A nanobody against a bacterial PilZ domain

The site on this bacterial PilZ domain-containing protein posed a mixed chemical problem. Its strands and loops interspersed charged side chains with hydrophobic ones and with backbone groups that need hydrogen-bond partners once buried. All structures and binding outcomes described here were predictions, with no experimental affinity data behind them.

Target sequence: MSSDSRFTNNGEINHRTKPRIYEPFPAKVRGVDTNGEAFRIETVIDNLSTGGVYLRLAQPVEQGAKLFIMIRLSTAKSDEMPAPRVAARGVVLRAEPQPDGVYGLAIAFTRHRFLES

Starting nanobody: QVQLVESGGGLVQPGGSLRLSCAASGIIASIRNAGWYRQAPGKQRELVARSPSDGRLYYADSVKGRFTISRDNDKSTVYLQMNSLKPEDTAVYYCNIQYRDAVTGIIYGSWGQGTQVTVSS

Structure prediction before any mutation:
């Protein structure tokens, strides 16, 4: 169902209207931190949409940092059953300090693929 | 990546103590971040304690003063001393370690398999 884009002067569907899935899917994240050190970290996401993902990392990454993210679309233990995956390149829109000293990262996908198990 | 093996869980009465250990198998250059998390049935995994490399310690409010995170970098092992245990502490406890790999120089993170802690009379 199309949005009411005919009633907005922008004429485009706002990416913020995309539904988000609030499931702690496992994710592997690769990138380079603010110290120039490469990392490959396993985490869980907080939520996901077709346009992006929110997740938490201990690595300080700057706004605009490019990340590669592989998300397993299942909360079951991975080795017992195959599950679909999302492989994505993303850009960090913002890094939000958390009380425990990690960072909440809002990440926009620049490219992604849905991979069958 | 290295494997993490948690141990030290079990059944304990309220007011008792347990010491959890999390040992990294394999050769690592350094531990950059260590943490303990817990997950009770039907609940989200939550932070218990975190020890980043800058020397700061973070604790969940519910465990402050009762739990102590520590680590032995020479043994690549992280500990959680749990004192004055309460039934509300019942959960599977997971360690999380971020480390610099000795061979590749890349920072990796891994989760342990979990160890059950049950506090009941």
């Amino acid at each position: 169902m199309s949005s009411d884009s005919r009633f907005t002067n922008n004429g485009e569907i706002n990416h913020r209207t995309k539904p988000r899935i609030y499931e702690p899917f496992p994710a592997k994240v690769r990138g380079v931190d603010t110290n120039g050190e490469a990392f490959r970290i396993e985490t869980v996401i907080d939520n996901l949409s077709t346009g992006g993902v929110y997740l938490r990392l201990a690595q300080p990454v700057e706004q605009g940092a490019k990340l590669f993210i592989m998300i397993r679309l299942s909360t079951a233990k991975s080795d017992e059953m195959p599950a679909p995956r999302v492989a994505a390149r993303g850009v960090v829109l913002r890094a939000e300090p958390q009380p425990d000293g990690v960072y909440g990262l809002a990440i926009a996908f620049t490219r992604h693929r849905f991979l069958e198990s | 990546q290295v494997q993490l093996v948690e141990s030290g869980g079990g059944l304990v009465q309220p007011g008792g103590s347990l010491r959890l250990s999390c040992a990294a198998s394999g050769i690592i250059a350094s531990i950059r971040n260590a943490g303990w998390y817990r997950q009770a049935p039907g609940k989200q995994r939550e932070l218990v304690a975190r020890s980043p490399s800058d020397g700061r310690l973070y604790y969940a409010d519910s465990v402050k003063g009762r739990f102590t995170i520590s680590r032995d970098n020479d043994k690549s092992t992280v500990y959680l001393q749990m004192n004055s245990l309460k039934p509300e502490d019942t959960a599977v406890y997971y360690c999380n370690i971020q480390y610099r790999d000795a061979v590749t120089g890349i920072i990796y993170g891994s989760w342990g398999q979990g160890t059950q802690v049950t506090v009941s009379s």

Residues were numbered sequentially along each chain, without an antibody numbering scheme. Every edit was made in the binder, and each mutant was built on and compared with the incumbent, the best design so far.

Asn33Val altered a CDR1 residue that grazed target Ala58. According to the structural model, it sharply decreased binding. No reliable pose emerged, and so slight an original contact did not explain why.

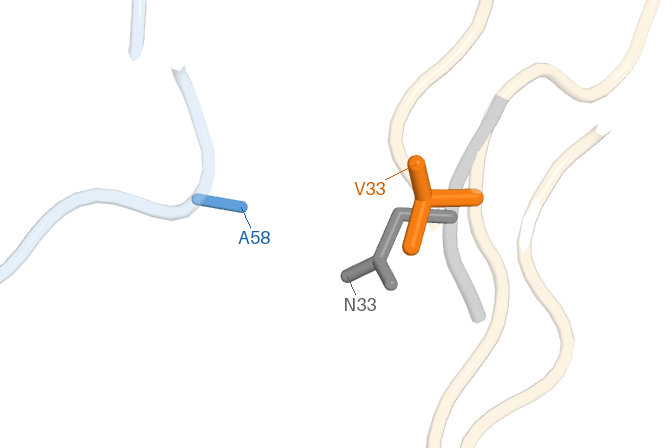
Asn33Val beside target Ala58, with the old side chain gray, the new one orange and target residues blue. Each close-up shows one of several predicted models, with close polar atoms joined by dashes; some don't hold up in repeat predictions, and the text doesn't count them.

Ile107Leu changed a CDR3 residue that lay against target Glu37 and Phe39 and paired its backbone with Ala38 and Arg40. Predicted affinity weakened greatly, leaving no credible complex. Isoleucine's β-branching probably suited this strand-like pairing better than leucine's shape did.

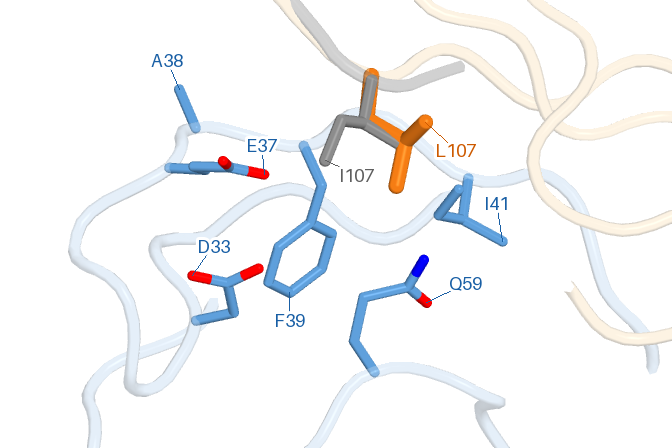
Ile107Leu among target Glu37, Ala38 and Phe39.

Asn33Arg, Tyr58Leu and Ile106Val came together. Asn33 had grazed target Ala58, Tyr58 in CDR2 had covered target Asp100 and Gly101, and Ile106 in CDR3 had rested on target Ala38, Phe39 and Arg40. The modelled grip was far looser. The pose was uncertain, and no single edit could be blamed.

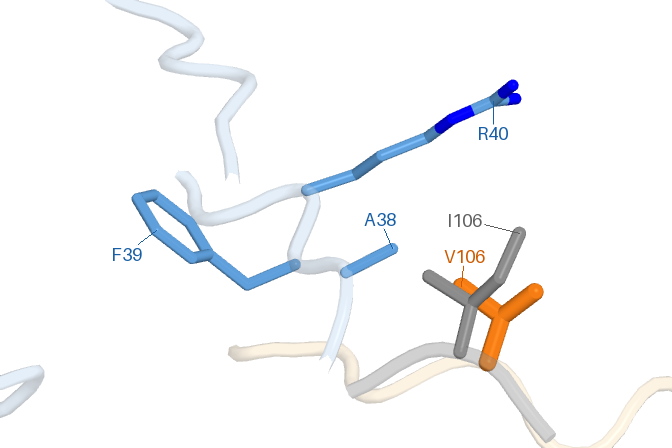
Ile106Val, overlaid on the earlier pose, with target Ala38, Phe39 and Arg40.

Arg50His, Tyr58Lys and Tyr108Met were combined next. Arg50 in CDR2 had hydrogen-bonded to the backbone of target Asp100 and Gly101 and touched Val102, Tyr58 had covered the same loop, and Tyr108 in CDR3 had met target Arg40. These edits strongly disfavored predicted binding. No dependable pose remained, perhaps because both ends of the interface were disturbed.

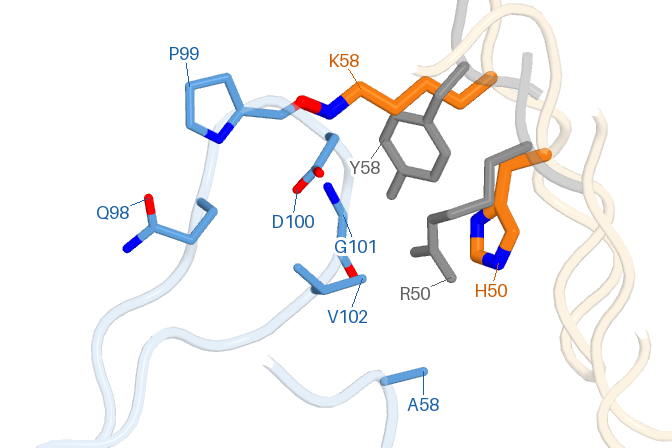
Tyr58Lys and Arg50His near target Asp100, Gly101 and Val102.

Gly105Leu added a side chain at a CDR3 position without steady target contact. It gave an improved computed affinity, and the mutant became the incumbent. Leucine only brushed target Ala38, so the gain may have come from restraining a flexible loop.

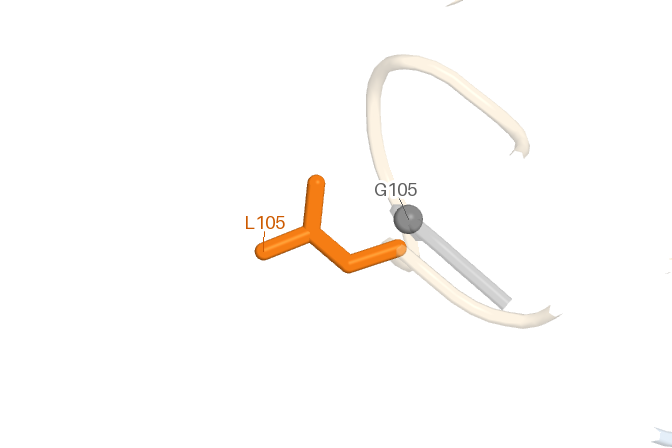
Gly105Leu, with no target residue near enough to be drawn.

Arg50Lys changed the residue that bonded to the backbone of target Asp100 and touched Val102. The mutant was predicted to be strongly affinity-lowering and could not be placed with confidence. Charge alone evidently did not suffice, suggesting a need for arginine's reach and its flat, hydrogen-bonding guanidinium group.

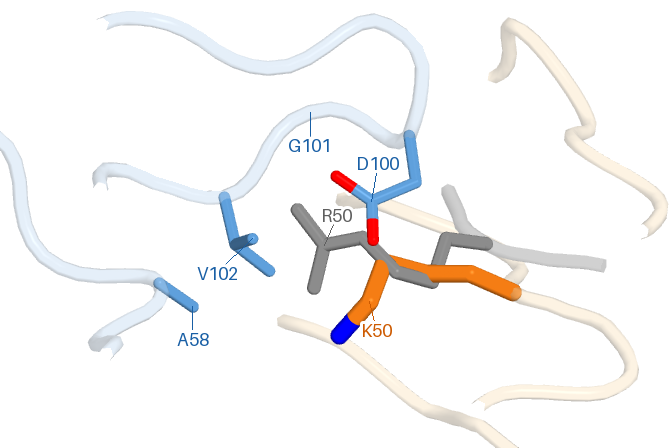
Arg50Lys near target Asp100, Gly101 and Val102.

Arg32Lys and Tyr58Phe altered, respectively, a CDR1 salt bridge to target Glu37 and the ring over target Asp100 and Gly101. According to the model, binding increased, and both edits were carried forward. Lysine kept the bridge, while phenylalanine also reached target Pro99. The tyrosine hydroxyl seemed dispensable, although credit could not be divided.

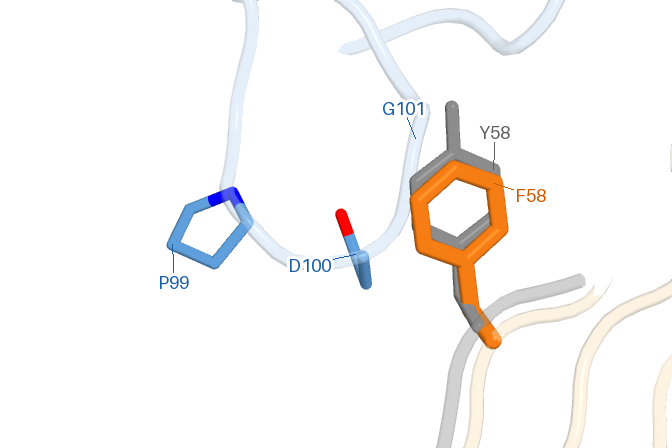
Tyr58Phe against target Pro99, Asp100 and Gly101.

Asn33Lys, Ile107Pro and Tyr108Pro replaced residues touching target Ala58, the Glu37–Arg40 strand and Arg40, respectively. Predicted affinity fell steeply, with no convincing pose. Proline lacks an amide hydrogen and could have broken the backbone pairing, though no edit was isolated.

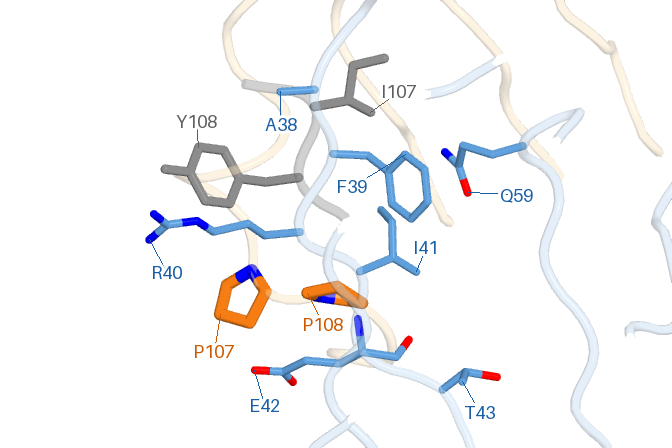
Ile107Pro and Tyr108Pro, overlaid on the earlier pose, along target Ala38, Phe39 and Arg40.

Phe58Tyr restored the hydroxyl on the ring covering target Pro99 to Gly101, while Gln98Asn shortened a CDR3 residue that touched target Ile41 and hydrogen-bonded to Gln59. The modelled grip was looser than before. Asn98 kept its bond but left target Ile41, and Tyr58 left target Pro99. Although binder Ile107 gained target Gln59, binder Arg50 lost its bond to target Asp100 and binder Arg100 its packing against target Glu37. Either edit could have caused this net loss.

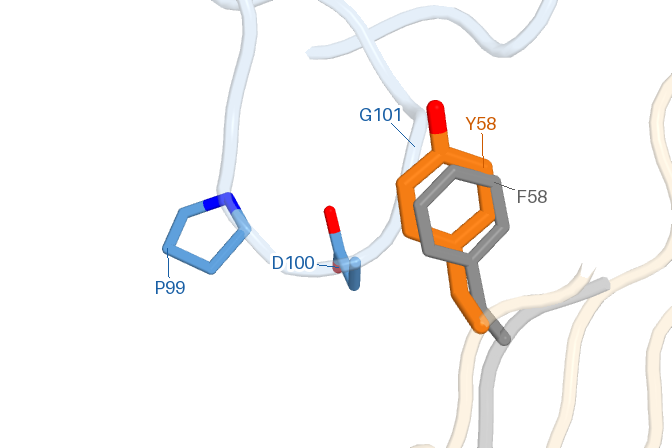
Phe58Tyr against target Pro99, Asp100 and Gly101.

Pro52Gln, at a CDR2 position lacking steady target contact, had a roughly neutral influence on predicted binding and was not retained. Glutamine bonded to the backbone of target Gly101, but binder Arg100 stopped packing against target Glu37, possibly cancelling the benefit.

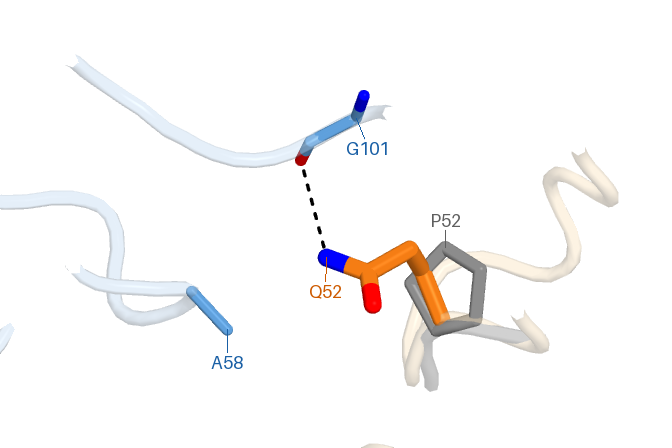
Pro52Gln near target Ala58 and Gly101.

Asn33Val, Pro52Gln and Gln98Asn were then introduced together. Asn33 had rested on target Ala58, Pro52 had lacked a steady partner, and Gln98 had engaged target Ile41 and Gln59. Computed affinity improved, and this mutant became the incumbent. Val33 and Asn98 kept those contacts, and Gln52 bonded to the backbone of target Ala58 and Gly101. Binder Arg56 gained a bond to target Tyr103, binder Ile107 reached target Gln59, and binder Arg50 shifted its packing from target Val102 to Gly101. None of these edits had helped in earlier mutants, so their value apparently depended on context.

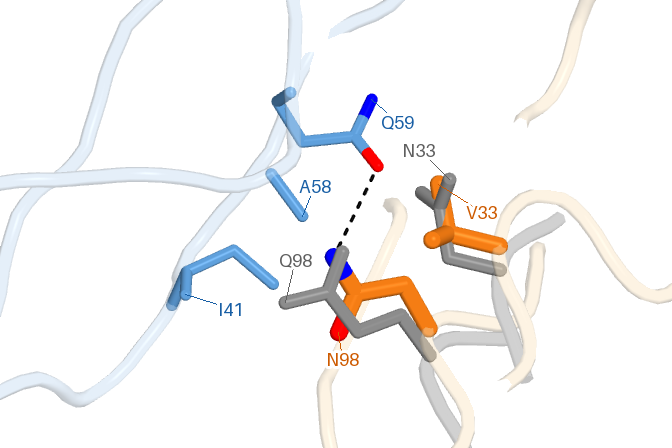
Gln98Asn and Asn33Val with target Ile41, Ala58 and Gln59.

Phe58Leu removed the ring covering target Asp100 and Gly101. It was predicted to be strongly affinity-lowering. Leucine only skimmed that loop, and the bonds from binder Gln52 to target Ala58 and binder Arg56 to target Tyr103 disappeared. A flat ring probably fitted the exposed backbone better and steadied neighboring contacts.

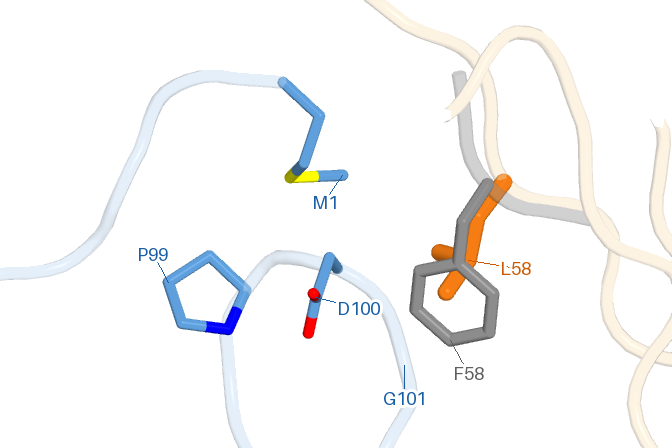
Phe58Leu beside target Pro99, Asp100 and Gly101.

Asn98Thr and Tyr108Ile replaced the partner of target Ile41 and Gln59 and the ring against target Arg40. According to the model, binding decreased greatly. Both new side chains made only glancing contact. Binder Gly109 paired with the backbone of target Arg40 and Glu42, but the salt bridge from binder Lys32 and the bond from Gln52 to target Ala58 were lost, suggesting that the binder had shifted.

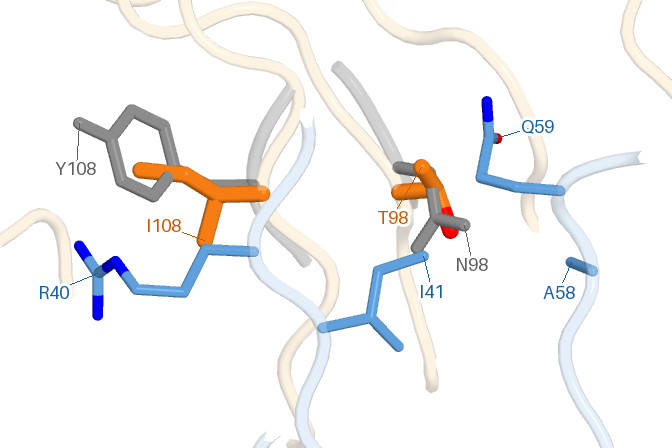
Asn98Thr and Tyr108Ile with target Arg40, Ile41, Ala58 and Gln59.

Phe58Lys and Ile106Trp changed residues resting on target Asp100 and Gly101 and on target Ala38 to Arg40, respectively. Predicted affinity weakened greatly. Lysine bonded to the backbone of target Pro99 but left Gly101, and tryptophan additionally reached target Arg30. Binder Gly109 again paired with the target strand while Lys32 lost its bridge, so the new contacts seemingly came at the expense of the established fit.

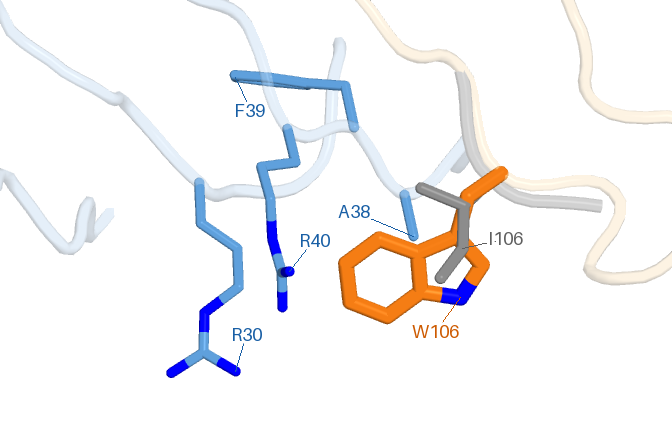
Ile106Trp with target Arg30, Ala38, Phe39 and Arg40.

Phe58Asn removed the same ring, and Arg100Ser removed a CDR3 salt bridge to target Glu37. The modelled grip was far looser. Asparagine bonded to the backbone of target Pro99 but left Gly101, and serine found no steady partner. Lost packing and lost charge pairing may both have contributed.

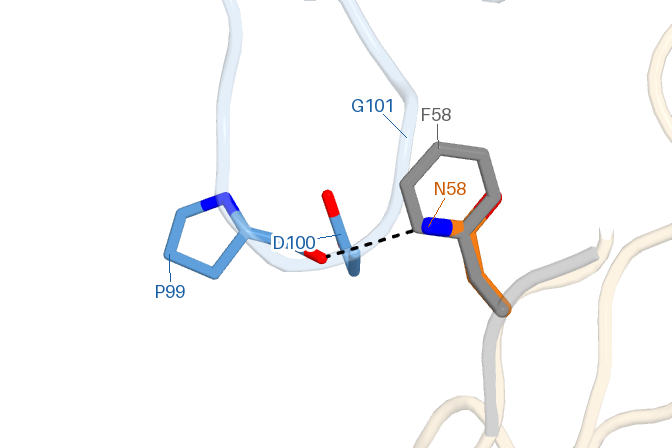
Phe58Asn beside target Pro99, Asp100 and Gly101.

Arg50Leu, Ser53Asp and Ile107Leu replaced, in turn, an arginine now also salt-bridged to target Asp100, a CDR2 serine grazing target Pro60, and the strand-pairing isoleucine. They strongly disfavored predicted binding, and no trustworthy pose resulted. Binder positions 50 and 107 had each proved sensitive alone, so the aspartate's effect remained unknown.

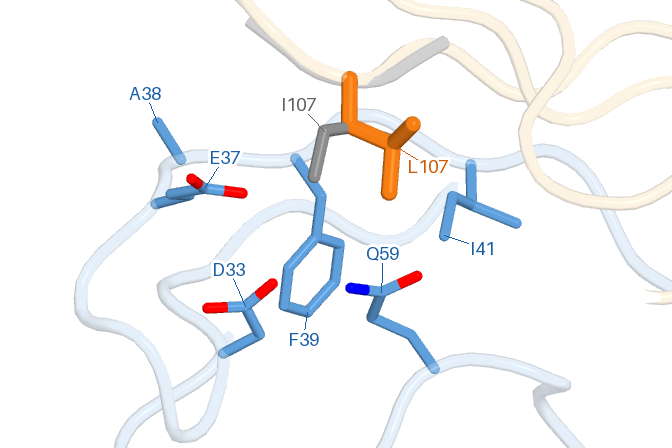
Ile107Leu among target Glu37, Ala38, Phe39 and Gln59.

Arg50Pro, by itself, removed the side chain engaging target Asp100 and Gly101. Computed affinity was severely compromised. Proline scarcely reached target Asp100, and binder Gln52 lost its bond to target Ala58. The loss of arginine's charge and hydrogen-bond donors was a likely cause.

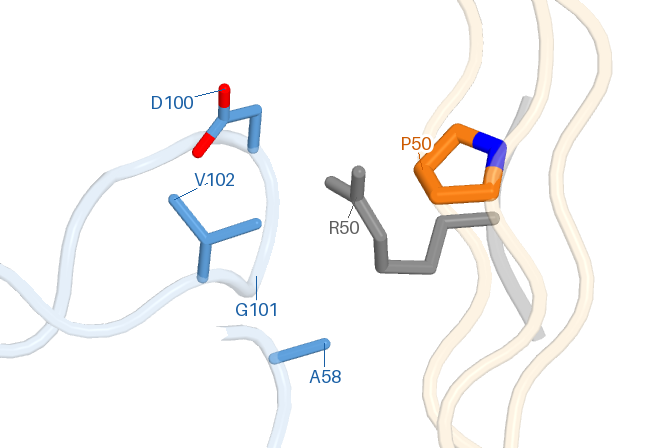
Arg50Pro near target Ala58, Asp100 and Gly101.

Val33Ile, Phe58Ile and Tyr108Leu altered the contacts with target Ala58, the Asp100–Gly101 loop and Arg40, respectively. The mutant was predicted to be affinity-lowering. Ile33 added target Gln59 and Leu108 kept target Arg40, but Ile58 left target Gly101 and binder Ile106 left target Arg40. The result was consistent with a preference for a ring at binder position 58, without isolating it.

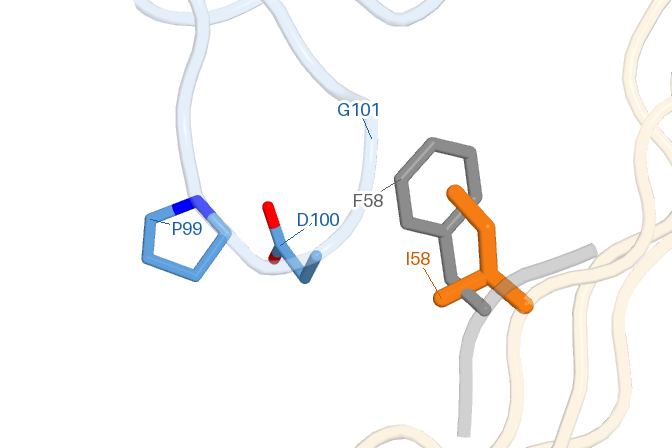
Phe58Ile beside target Pro99, Asp100 and Gly101.

The best design therefore carried Arg32Lys, Asn33Val, Pro52Gln, Tyr58Phe, Gln98Asn and Gly105Leu. Its predicted binding was far better than that of the starting nanobody, and its interface was modelled with confidence.

Final sequence: QVQLVESGGGLVQPGGSLRLSCAASGIIASIKVAGWYRQAPGKQRELVARSQSDGRLFYADSVKGRFTISRDNDKSTVYLQMNSLKPEDTAVYYCNINYRDAVTLIIYGSWGQGTQVTVSS

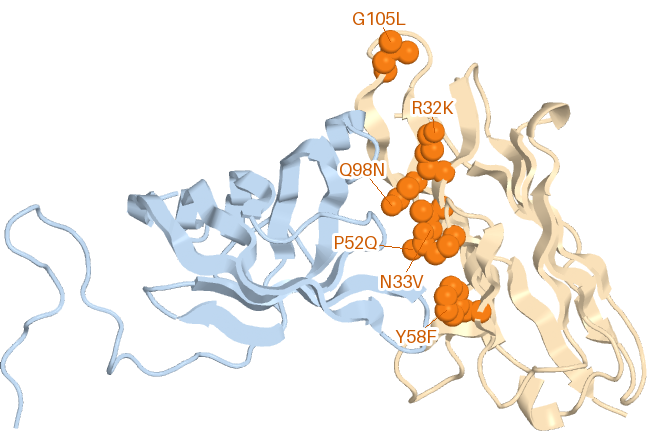
The final complex, with the target pale blue, the binder pale orange and the changed side chains as orange spheres.

The predictions favored a binder that held both the target's Glu37–Arg40 strand and its Asp100–Gly101 loop. The strand was served by backbone pairing from β-branched Ile107, flanked by Ile106 and Tyr108, with Lys32 and Arg100 supplying positive charge to target Glu37. The loop called for arginine at binder position 50 and an aromatic ring at 58. Between these regions, Val33, Gln52 and Asn98 were favored as a set around target Ile41, Ala58 and Gln59, and leucine was preferred to glycine at binder position 105. The predictions argued against replacing Arg50 or Ile107 even conservatively, against non-aromatic residues at binder position 58, and against trading established contacts for new hydrogen bonds.